# Editing a minibinder against a NIPSNAP domain protein

The surface this binder covers is mostly helical, with small nonpolar side chains set among polar and charged ones, and it extends across a loop to a few strand residues. It belongs to a NIPSNAP domain-containing protein from Actinomycetota. The binder is a 63-residue minibinder with two helices.

Target sequence: MATVQLRRYELVPDELDAFVAWFPRIVPVREKYGFRVLFAYLDREQNQFVWAVAHDGDFEAALEVYNASPERAAVFADQPKRVAEMHLSYVEPLVG

Starting binder sequence: SEEEKEIEEMLQDFLKNQASLYFEFLKEKSGGKPLSGEEEAELAREFVRANKELFILIQKYYP

Backbone model:
């Protein structure tokens, strides 16, 4: 059974377009470290970004390896802070 | 606020240097010898734990 983490971000308003342009760069890094991106949506009305990642094994162990990774660090190396607040939770899929 | 700016500057500095710090950490722990994928994964987890408070802050602001 895959573990699914829902990720909901409140974005810094003047960084929204740059965040959207940047975001595809992190997807292949997540995939390299065993995560699948299930969906990614921008809610412009609420200035929020909502996405979910899944992992078939030990999610937290994989997350630690991903967090340490030089590939992830490289994607963020010259980027400003674009997320004002982050809300994370493990969720159960009901549809699909 | 000035506190938020200091935190952001600290995180930006760490992010810019993270790869170098990570490779030096691996080299120190391995004695410069090649690592298996499992050995590197364990050391990667140790690196995160050694920097846990920084990674908690990073995870709040840097997806």
């Amino acid at each position: 059974m895959a573990t699914v983490q829902l990720r909901r971000y409140e974005l810094v308003p003047d960084e929204l377009d740059a965040f959207v342009a940047w975001f595809p760069r992190i997807v292949p890094v997540r995939e390299k470290y065993g995560f699948r991106v299930l969906f990614a949506y921008l809610d412009r009305e609420q200035n929020q970004f909502v996405w979910a990642v899944a992992h078939d094994g030990d999610f937290e162990a994989a997350l630690e390896v991903y967090n340490a990774s030089p590939e992830r660090a490289a994607v963020f190396a010259d980027q400003p802070k674009r997320v004002a607040e982050m809300h994370l939770s493990y969720v159960e899929p009901l549809v699909g | 606020s000035e506190e938020e700016k200091e935190i952001e500057e600290m995180l930006q500095d760490f992010l810019k240097n993270q790869a170098s710090l990570y490779f030096e950490f691996l080299k120190e722990k391995s004695g410069g010898k090649p690592l298996s994928g499992e050995e590197e994964a364990e050391l990667a987890r140790e690196f995160v734990r050694a920097n846990k408070e920084l990674f908690i802050l990073i995870q709040k602001y840097y997806p």

Every structure and binding outcome here is a computed prediction, with nothing measured. Each mutant is made from the best design so far and compared with it, and edited residues always belong to the binder.

Mutant 1. Ala44 to Met, Phe47 to His, Tyr61 to Phe and Pro63 to Phe together give a design predicted to bind far more weakly. Before the edits, Ala44, Phe47 and Tyr61 in the binder's second helix rest against target Val65, Ala68 and the Lys81/Ala84 pair, respectively. The binder's last residue, Pro63, nestles among nonpolar target residues including Tyr9, Trp22, Phe76 and Met86. The model cannot place the mutant reliably, and no single edit can be blamed.

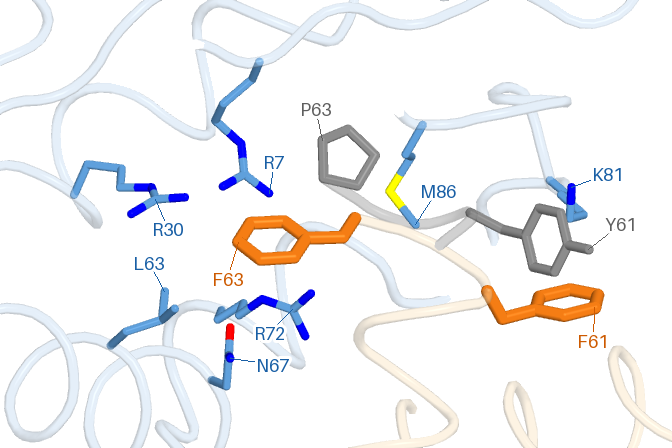
Pro63 to Phe and Tyr61 to Phe, with old side chains in gray, new ones in orange, and target residues including Arg7, Arg72, Lys81 and Met86 in blue. The close-ups each come from a single predicted structure, whose polar contacts are dashed; only those that persist from model to model count as bonds in the text.

Mutant 2. With Lys16 to Trp, Lys60 to Met and Tyr61 to Leu, predicted affinity decreases sharply. The lysines only graze the target, whereas Tyr61 lies against target Lys81 and Ala84. Losing that ring may matter, as may the added bulk at position 16, but there is no dependable model of the complex to separate these possibilities.

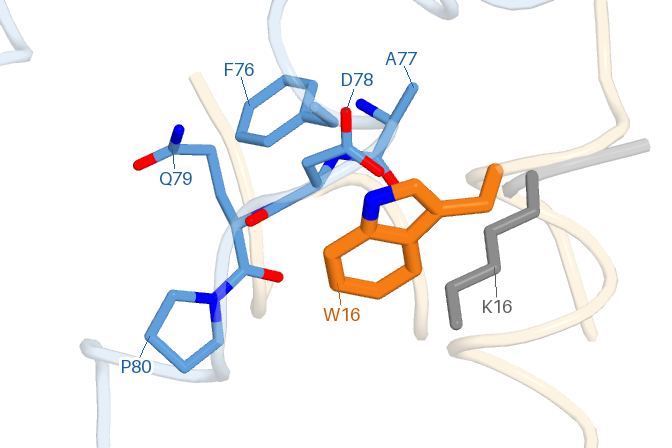
Lys16 to Trp, overlaid on the earlier design's pose, beside target Phe76, Ala77 and Asp78.

Mutant 3. Changing Glu8 to Val, Gln59 to Phe and Tyr62 to Ala makes the design much less likely to bind, by the model. Glu8 in the first helix and Tyr62 in the tail both originally touch target Lys81, and Tyr62 also meets target Phe76, while Gln59 makes only light contact. The mutant has no clear placement. Removing the tyrosine ring is a plausible cause, though it is not isolated here.

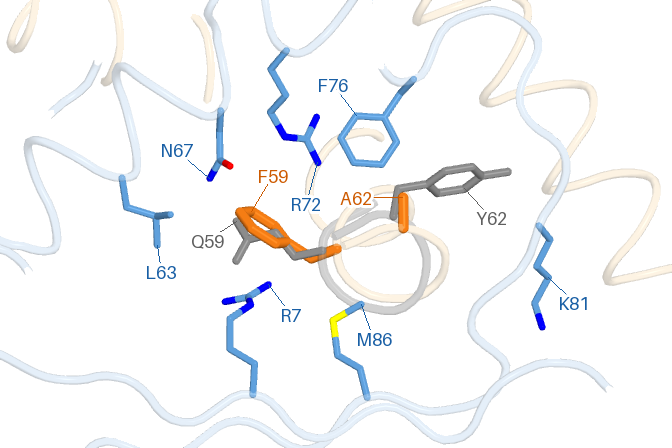
Tyr62 to Ala and Gln59 to Phe, with target Asn67, Arg72, Phe76 and Lys81.

Mutant 4. Tyr62 to Asp, on its own, greatly decreases predicted affinity. The tyrosine leans on target Phe76 and Lys81 while its backbone hydrogen-bonds to target Arg72. Aspartate has the same backbone atoms, yet the model finds no convincing complex. This suggests that the side chain matters, and that a short, charged group is a poor partner for the target's phenylalanine.

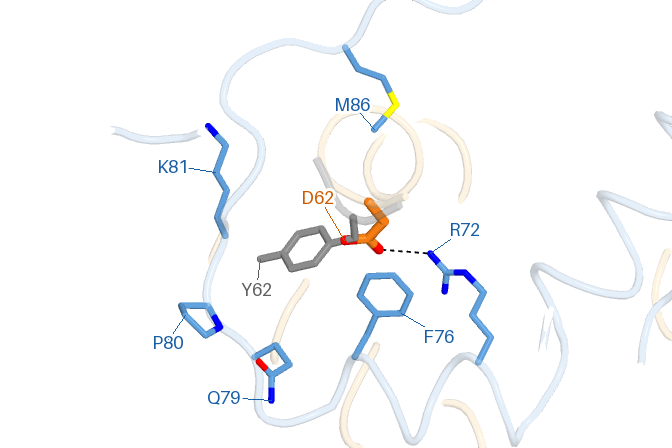
Tyr62 to Asp among target Arg72, Phe76, Pro80 and Lys81.

Mutant 5. Leu15 to Ala is predicted to bind more weakly. Leucine reaches from the first helix to target Phe76, whereas alanine only brushes that ring and target Ala73 and Ala77. Binder Phe55 gains contact with target Ala68, but binder Tyr62 loses its hold on target Arg72 and Lys81. A methyl group is probably too short to cover this nonpolar patch.

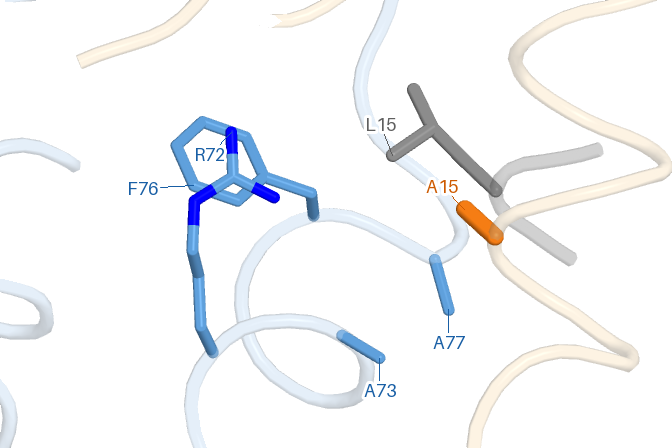
Leu15 to Ala facing target Ala73, Phe76 and Ala77.

Mutant 6. The combination of Glu8 to Asp, Gln12 to Ile, Leu15 to Ile and Gln59 to His brings a large decrease in predicted affinity. In the starting design, Glu8 meets target Lys81, Gln12 hydrogen-bonds to the backbone of target Gln79, and Leu15 covers target Phe76. An isoleucine side chain cannot make that hydrogen bond, and the other first-helix edits alter reach and shape. Any of these might contribute, since the new contacts cannot be modelled with confidence.

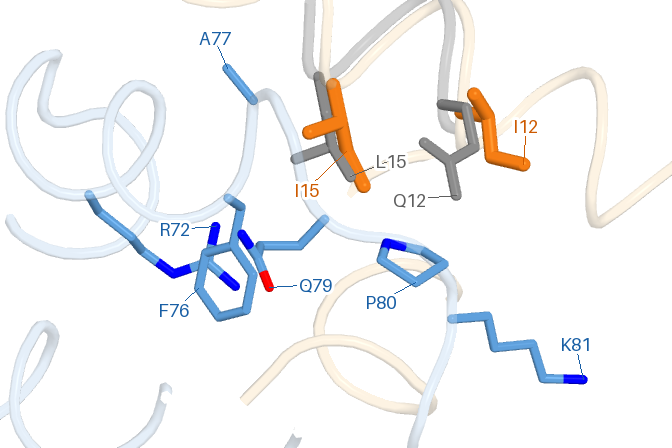
Leu15 to Ile and Gln12 to Ile, with target Phe76, Ala77, Gln79 and Lys81.

Mutant 7. Ile56 to Glu is predicted to bind more tightly, and it replaces the starting design as the best design so far. Neither side chain at this second-helix position makes lasting contact with the target. Elsewhere, binder Leu15 gains target Ala73, while the binder's tail loses contact with target Lys81 and Phe19. Glutamate may suit a solvent-facing site better, but the contacts do not explain the gain.

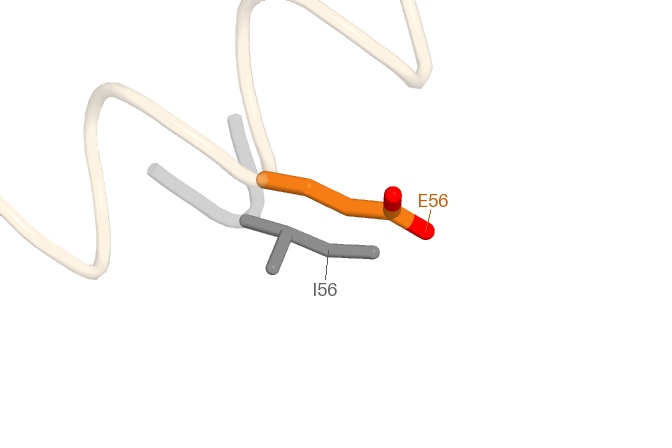
Ile56 to Glu, with no target residue near enough to be drawn.

Mutant 8. After Gln12 to His, predicted affinity decreases. Glutamine's hydrogen bond to the backbone of target Gln79 disappears, and histidine only skims target Ala77 and Gln79. Histidine can form hydrogen bonds too, but its rigid ring probably cannot reach this loop in the way a flexible glutamine does.

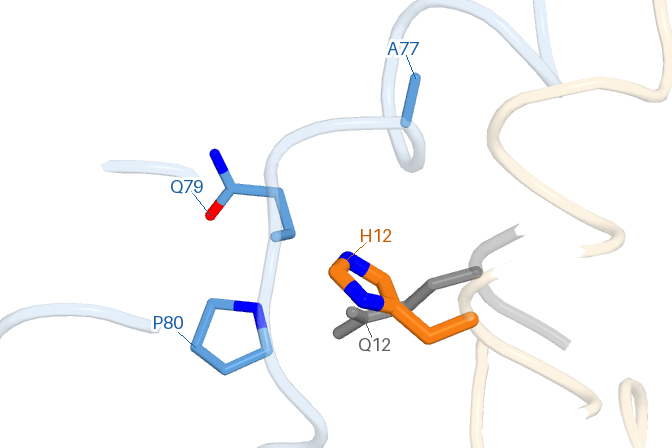
Gln12 to His beside target Ala77, Gln79 and Pro80.

Mutant 9. Phe47 to Val leaves the design far less likely to bind, by the model. Phenylalanine sits against target Ala68, and with valine no reliable bound arrangement emerges. The effect is large for so modest a contact, so the ring may also help hold the binder's helices together.

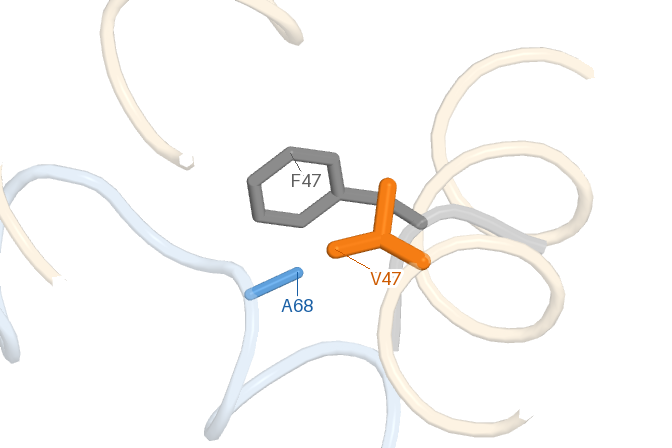
Phe47 to Val, overlaid on the earlier design's pose, next to target Ala68.

Mutant 10. Pro63 to Phe, this time alone, is predicted to bind more weakly. Proline fits against target Tyr9, Trp22, Phe76, Val83 and Met86. Of these, phenylalanine keeps only Phe76 and Met86, and it adds target Arg72. New hydrogen bonds from binder Gln12 to the target backbone do not make up the difference. The site appears to prefer proline's compact shape to a larger nonpolar ring.

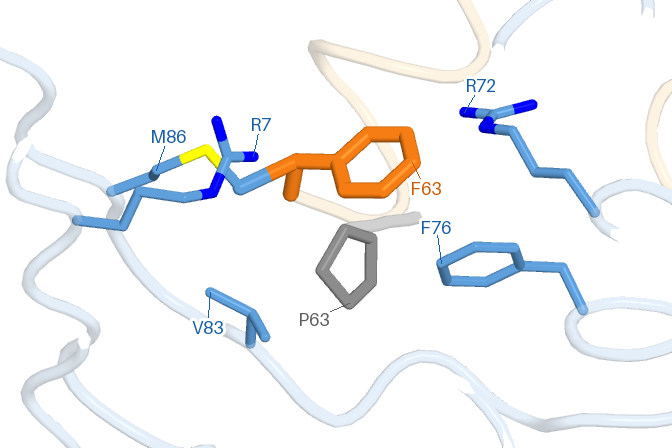
Pro63 to Phe, with the old binder overlaid on the new pose, among target Arg72, Phe76, Val83 and Met86.

Mutant 11. With Phe55 to Ser, predicted affinity falls steeply. The ring extends from the second helix onto target Asn67, and the serine version cannot be positioned with any certainty. A small polar side chain likely leaves too little surface to pack here, even though the target partner is itself polar.

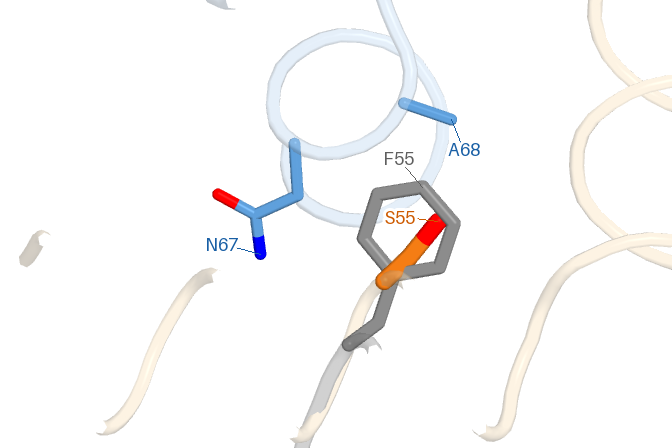
Phe55 to Ser opposite target Asn67 and Ala68.

Mutant 12. Gln18 to Asp is predicted to bind much more weakly. From the first helix, glutamine hydrogen-bonds to the backbone of target Asn67 and Ala68 and touches target Ala73. The mutant yields no trustworthy complex. Aspartate is shorter, and its negative charge would probably sit badly near the target's backbone carbonyl oxygens.

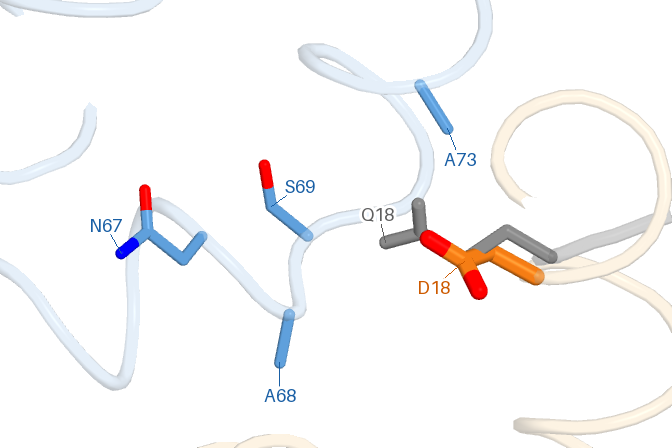
Gln18 to Asp, overlaid on the earlier design's pose, with target Asn67, Ala68 and Ala73.

Mutant 13. Val48 to Ala makes binding less likely, by the model. Valine in the second helix spans target Glu64, Asn67 and Ala68, while alanine reaches only Glu64. Other contacts shift in both directions, with binder Arg45 gaining target Val65 and binder Leu15 losing target Ala73. Thinner coverage of the target helix is the simplest reading.

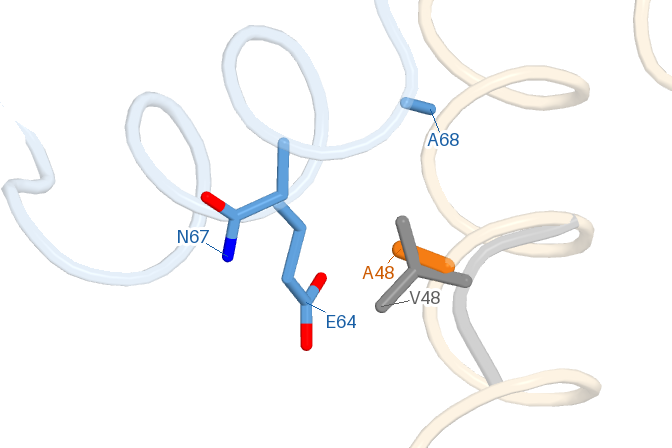
Val48 to Ala against target Glu64, Asn67 and Ala68.

Mutant 14. Gln18 to Leu increases predicted affinity and joins Glu56 in the best design so far. Leucine gives up glutamine's hydrogen bonds but stays against target Ala73. Binder Gln12 gains contact with target Ala77 and hydrogen bonds to the backbone of target Phe76 and Asp78, while binder Tyr22 and Phe47 lose target Ala68. Leucine is cheaper to remove from water than glutamine, and far cheaper than aspartate, which could explain the order of the three.

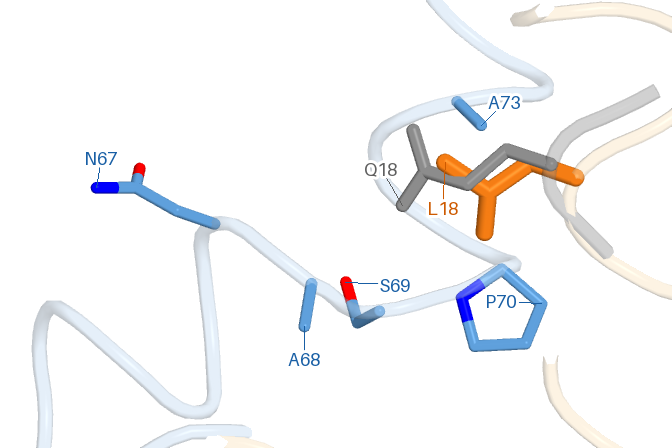
Gln18 to Leu near target Asn67, Ala68, Pro70 and Ala73.

Mutant 15. Leu18 to Gln, Pro34 to Lys, Arg45 to Lys and Gln59 to Glu leave predicted affinity about the same, and none is kept. Gln18 recovers its hydrogen bonds to the target backbone, Lys45 touches target Ala61 as well as Glu64, and loop position 34 has no lasting contact. Glu59 loses the hydrogen bond that glutamine now makes to target Asn67. Gains and losses may cancel, so this does not show that each edit is neutral.

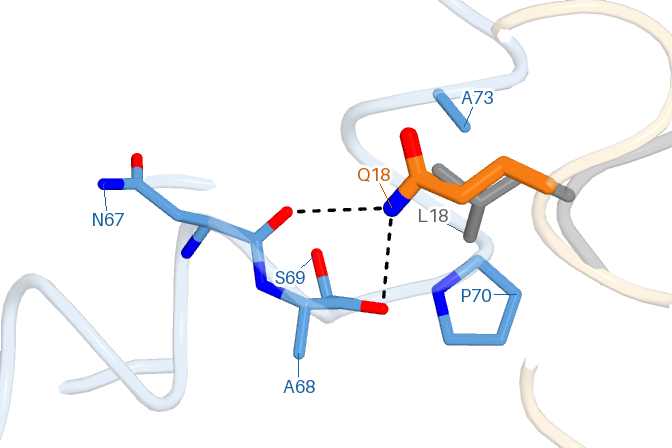
Leu18 to Gln alongside target Asn67, Ala68, Ser69 and Ala73.

Mutant 16. With Ala19 to Pro, Ala41 to Phe and Tyr62 to Phe, the design is predicted to bind more tightly, and all three edits are carried forward. Pro19 stays on target Pro70. Where Ala41 hardly reaches target Val65, Phe41 covers target Ala61, Ala62 and Val65, a nonpolar patch well suited to a broad ring. Phe62 keeps the tyrosine's contacts and adds target Pro80, and binder Arg45 forms a salt bridge with target Glu64. The wider nonpolar coverage plausibly helps, but the credit belongs to the group.

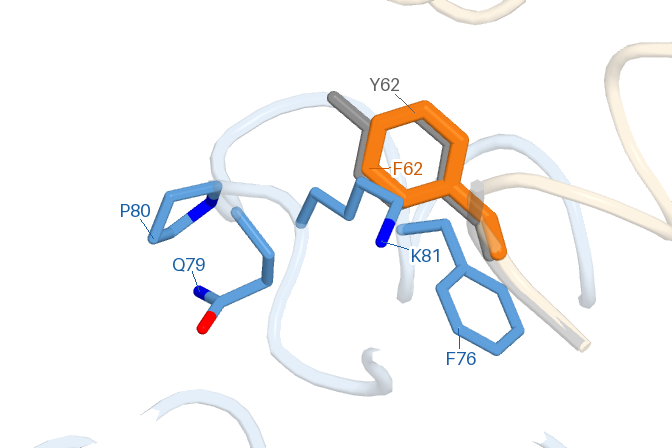
Tyr62 to Phe with target Phe76, Gln79, Pro80 and Lys81.

Mutant 17. Glu6 to Lys, Ile7 to Thr, Tyr22 to Val and Ala44 to Thr make binding more likely, by the model, and this becomes the best design so far. Positions 6 and 7 have no persistent target contact. Val22 loses the tyrosine's contact with target Pro70, and Thr44 sits on target Val65 just as alanine does. Binder Leu18 gains target Ala68, but binder Phe23, Phe41 and Val48 each lose some packing. These contacts offer no clear reason for the improvement.

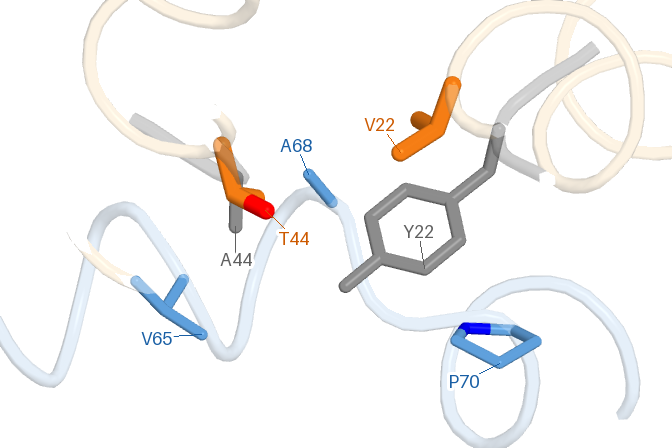
Ala44 to Thr and Tyr22 to Val, with target Val65, Ala68 and Pro70.

Mutant 18. After Ser20 to Thr, Glu24 to Asp, Glu42 to Asn and Leu54 to Ile, predicted affinity is essentially unchanged, and the edits are dropped. None of these helical positions engages the target steadily before or after, which fits the neutral result.

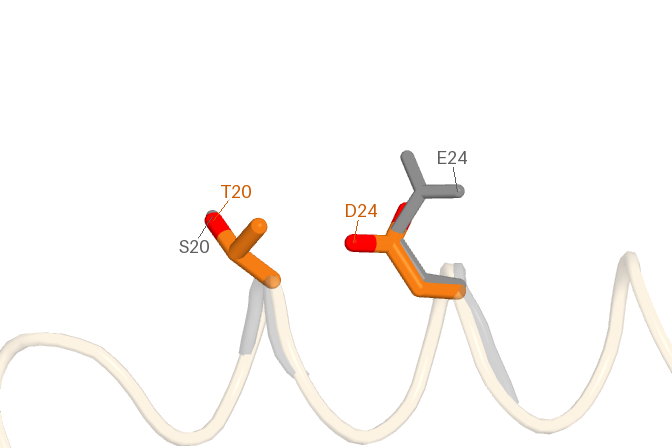
Ser20 to Thr and Glu24 to Asp, with no target residue close enough to appear.

Mutant 19. Thr44 to Val, Val48 to Ala and Phe55 to Ile give a design predicted to bind about as tightly, so the best design so far stands. Val44 stays on target Val65, and Ile55 keeps target Asn67 and Ala68, suggesting that nonpolar bulk can stand in for the ring. Ala48 makes only faint contact with target Glu64 and Ala68. That edit is unfavorable alone in mutant 13, so the accompanying edits or the changed background may absorb its cost.

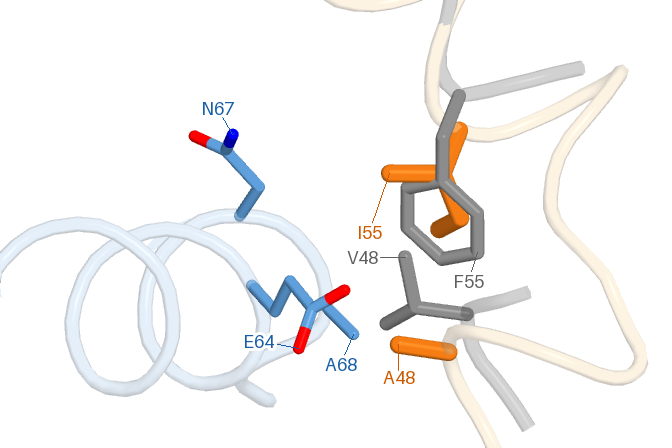
Phe55 to Ile and Val48 to Ala facing target Glu64, Asn67 and Ala68.

The best design overall is mutant 17, which has a confidently modelled interface and is predicted to bind far more tightly than the start. It carries Glu6 to Lys, Ile7 to Thr, Gln18 to Leu, Ala19 to Pro, Tyr22 to Val, Ala41 to Phe, Ala44 to Thr, Ile56 to Glu and Tyr62 to Phe.

Final binder sequence: SEEEKKTEEMLQDFLKNLPSLVFEFLKEKSGGKPLSGEEEFELTREFVRANKELFELIQKYFP

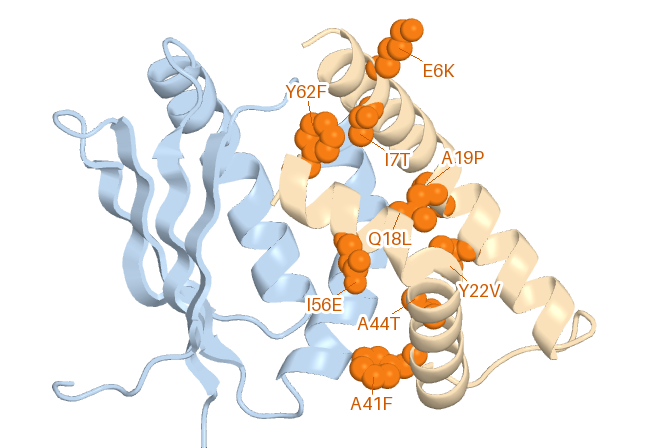
The whole final complex, with the target in pale blue, the binder in pale orange, and side chains that differ from the start as orange spheres.

Against this target, the predictions favor close nonpolar packing supported by well-placed polar groups. On the binder's first helix, that means leucines at 15 and 18 over target Ala68, Ala73, Phe76 and Ala77, and a glutamine at 12 to reach the backbone of target Gln79. In the binder's tail, they favor an aromatic ring at 62 against target Phe76 and a compact proline at 63 against target Tyr9, Val83 and Met86.

On the second helix, the favored design lays Phe41 and Thr44 over target Val65 and surrounds target Glu64 with Val48 and salt bridges from Arg45 and Arg49. Target Asn67 takes a bulky nonpolar side chain at binder position 55 and a hydrogen bond from binder Gln59. Binder Phe47 is worth keeping, possibly to support the fold.

The predictions disfavor aspartate at binder positions 18 and 62, histidine at 12 and phenylalanine at 63. They also count against trimming Leu15 to Ala, Phe47 to Val or Phe55 to Ser, while the cost of Val48 to Ala appears to depend on the rest of the design.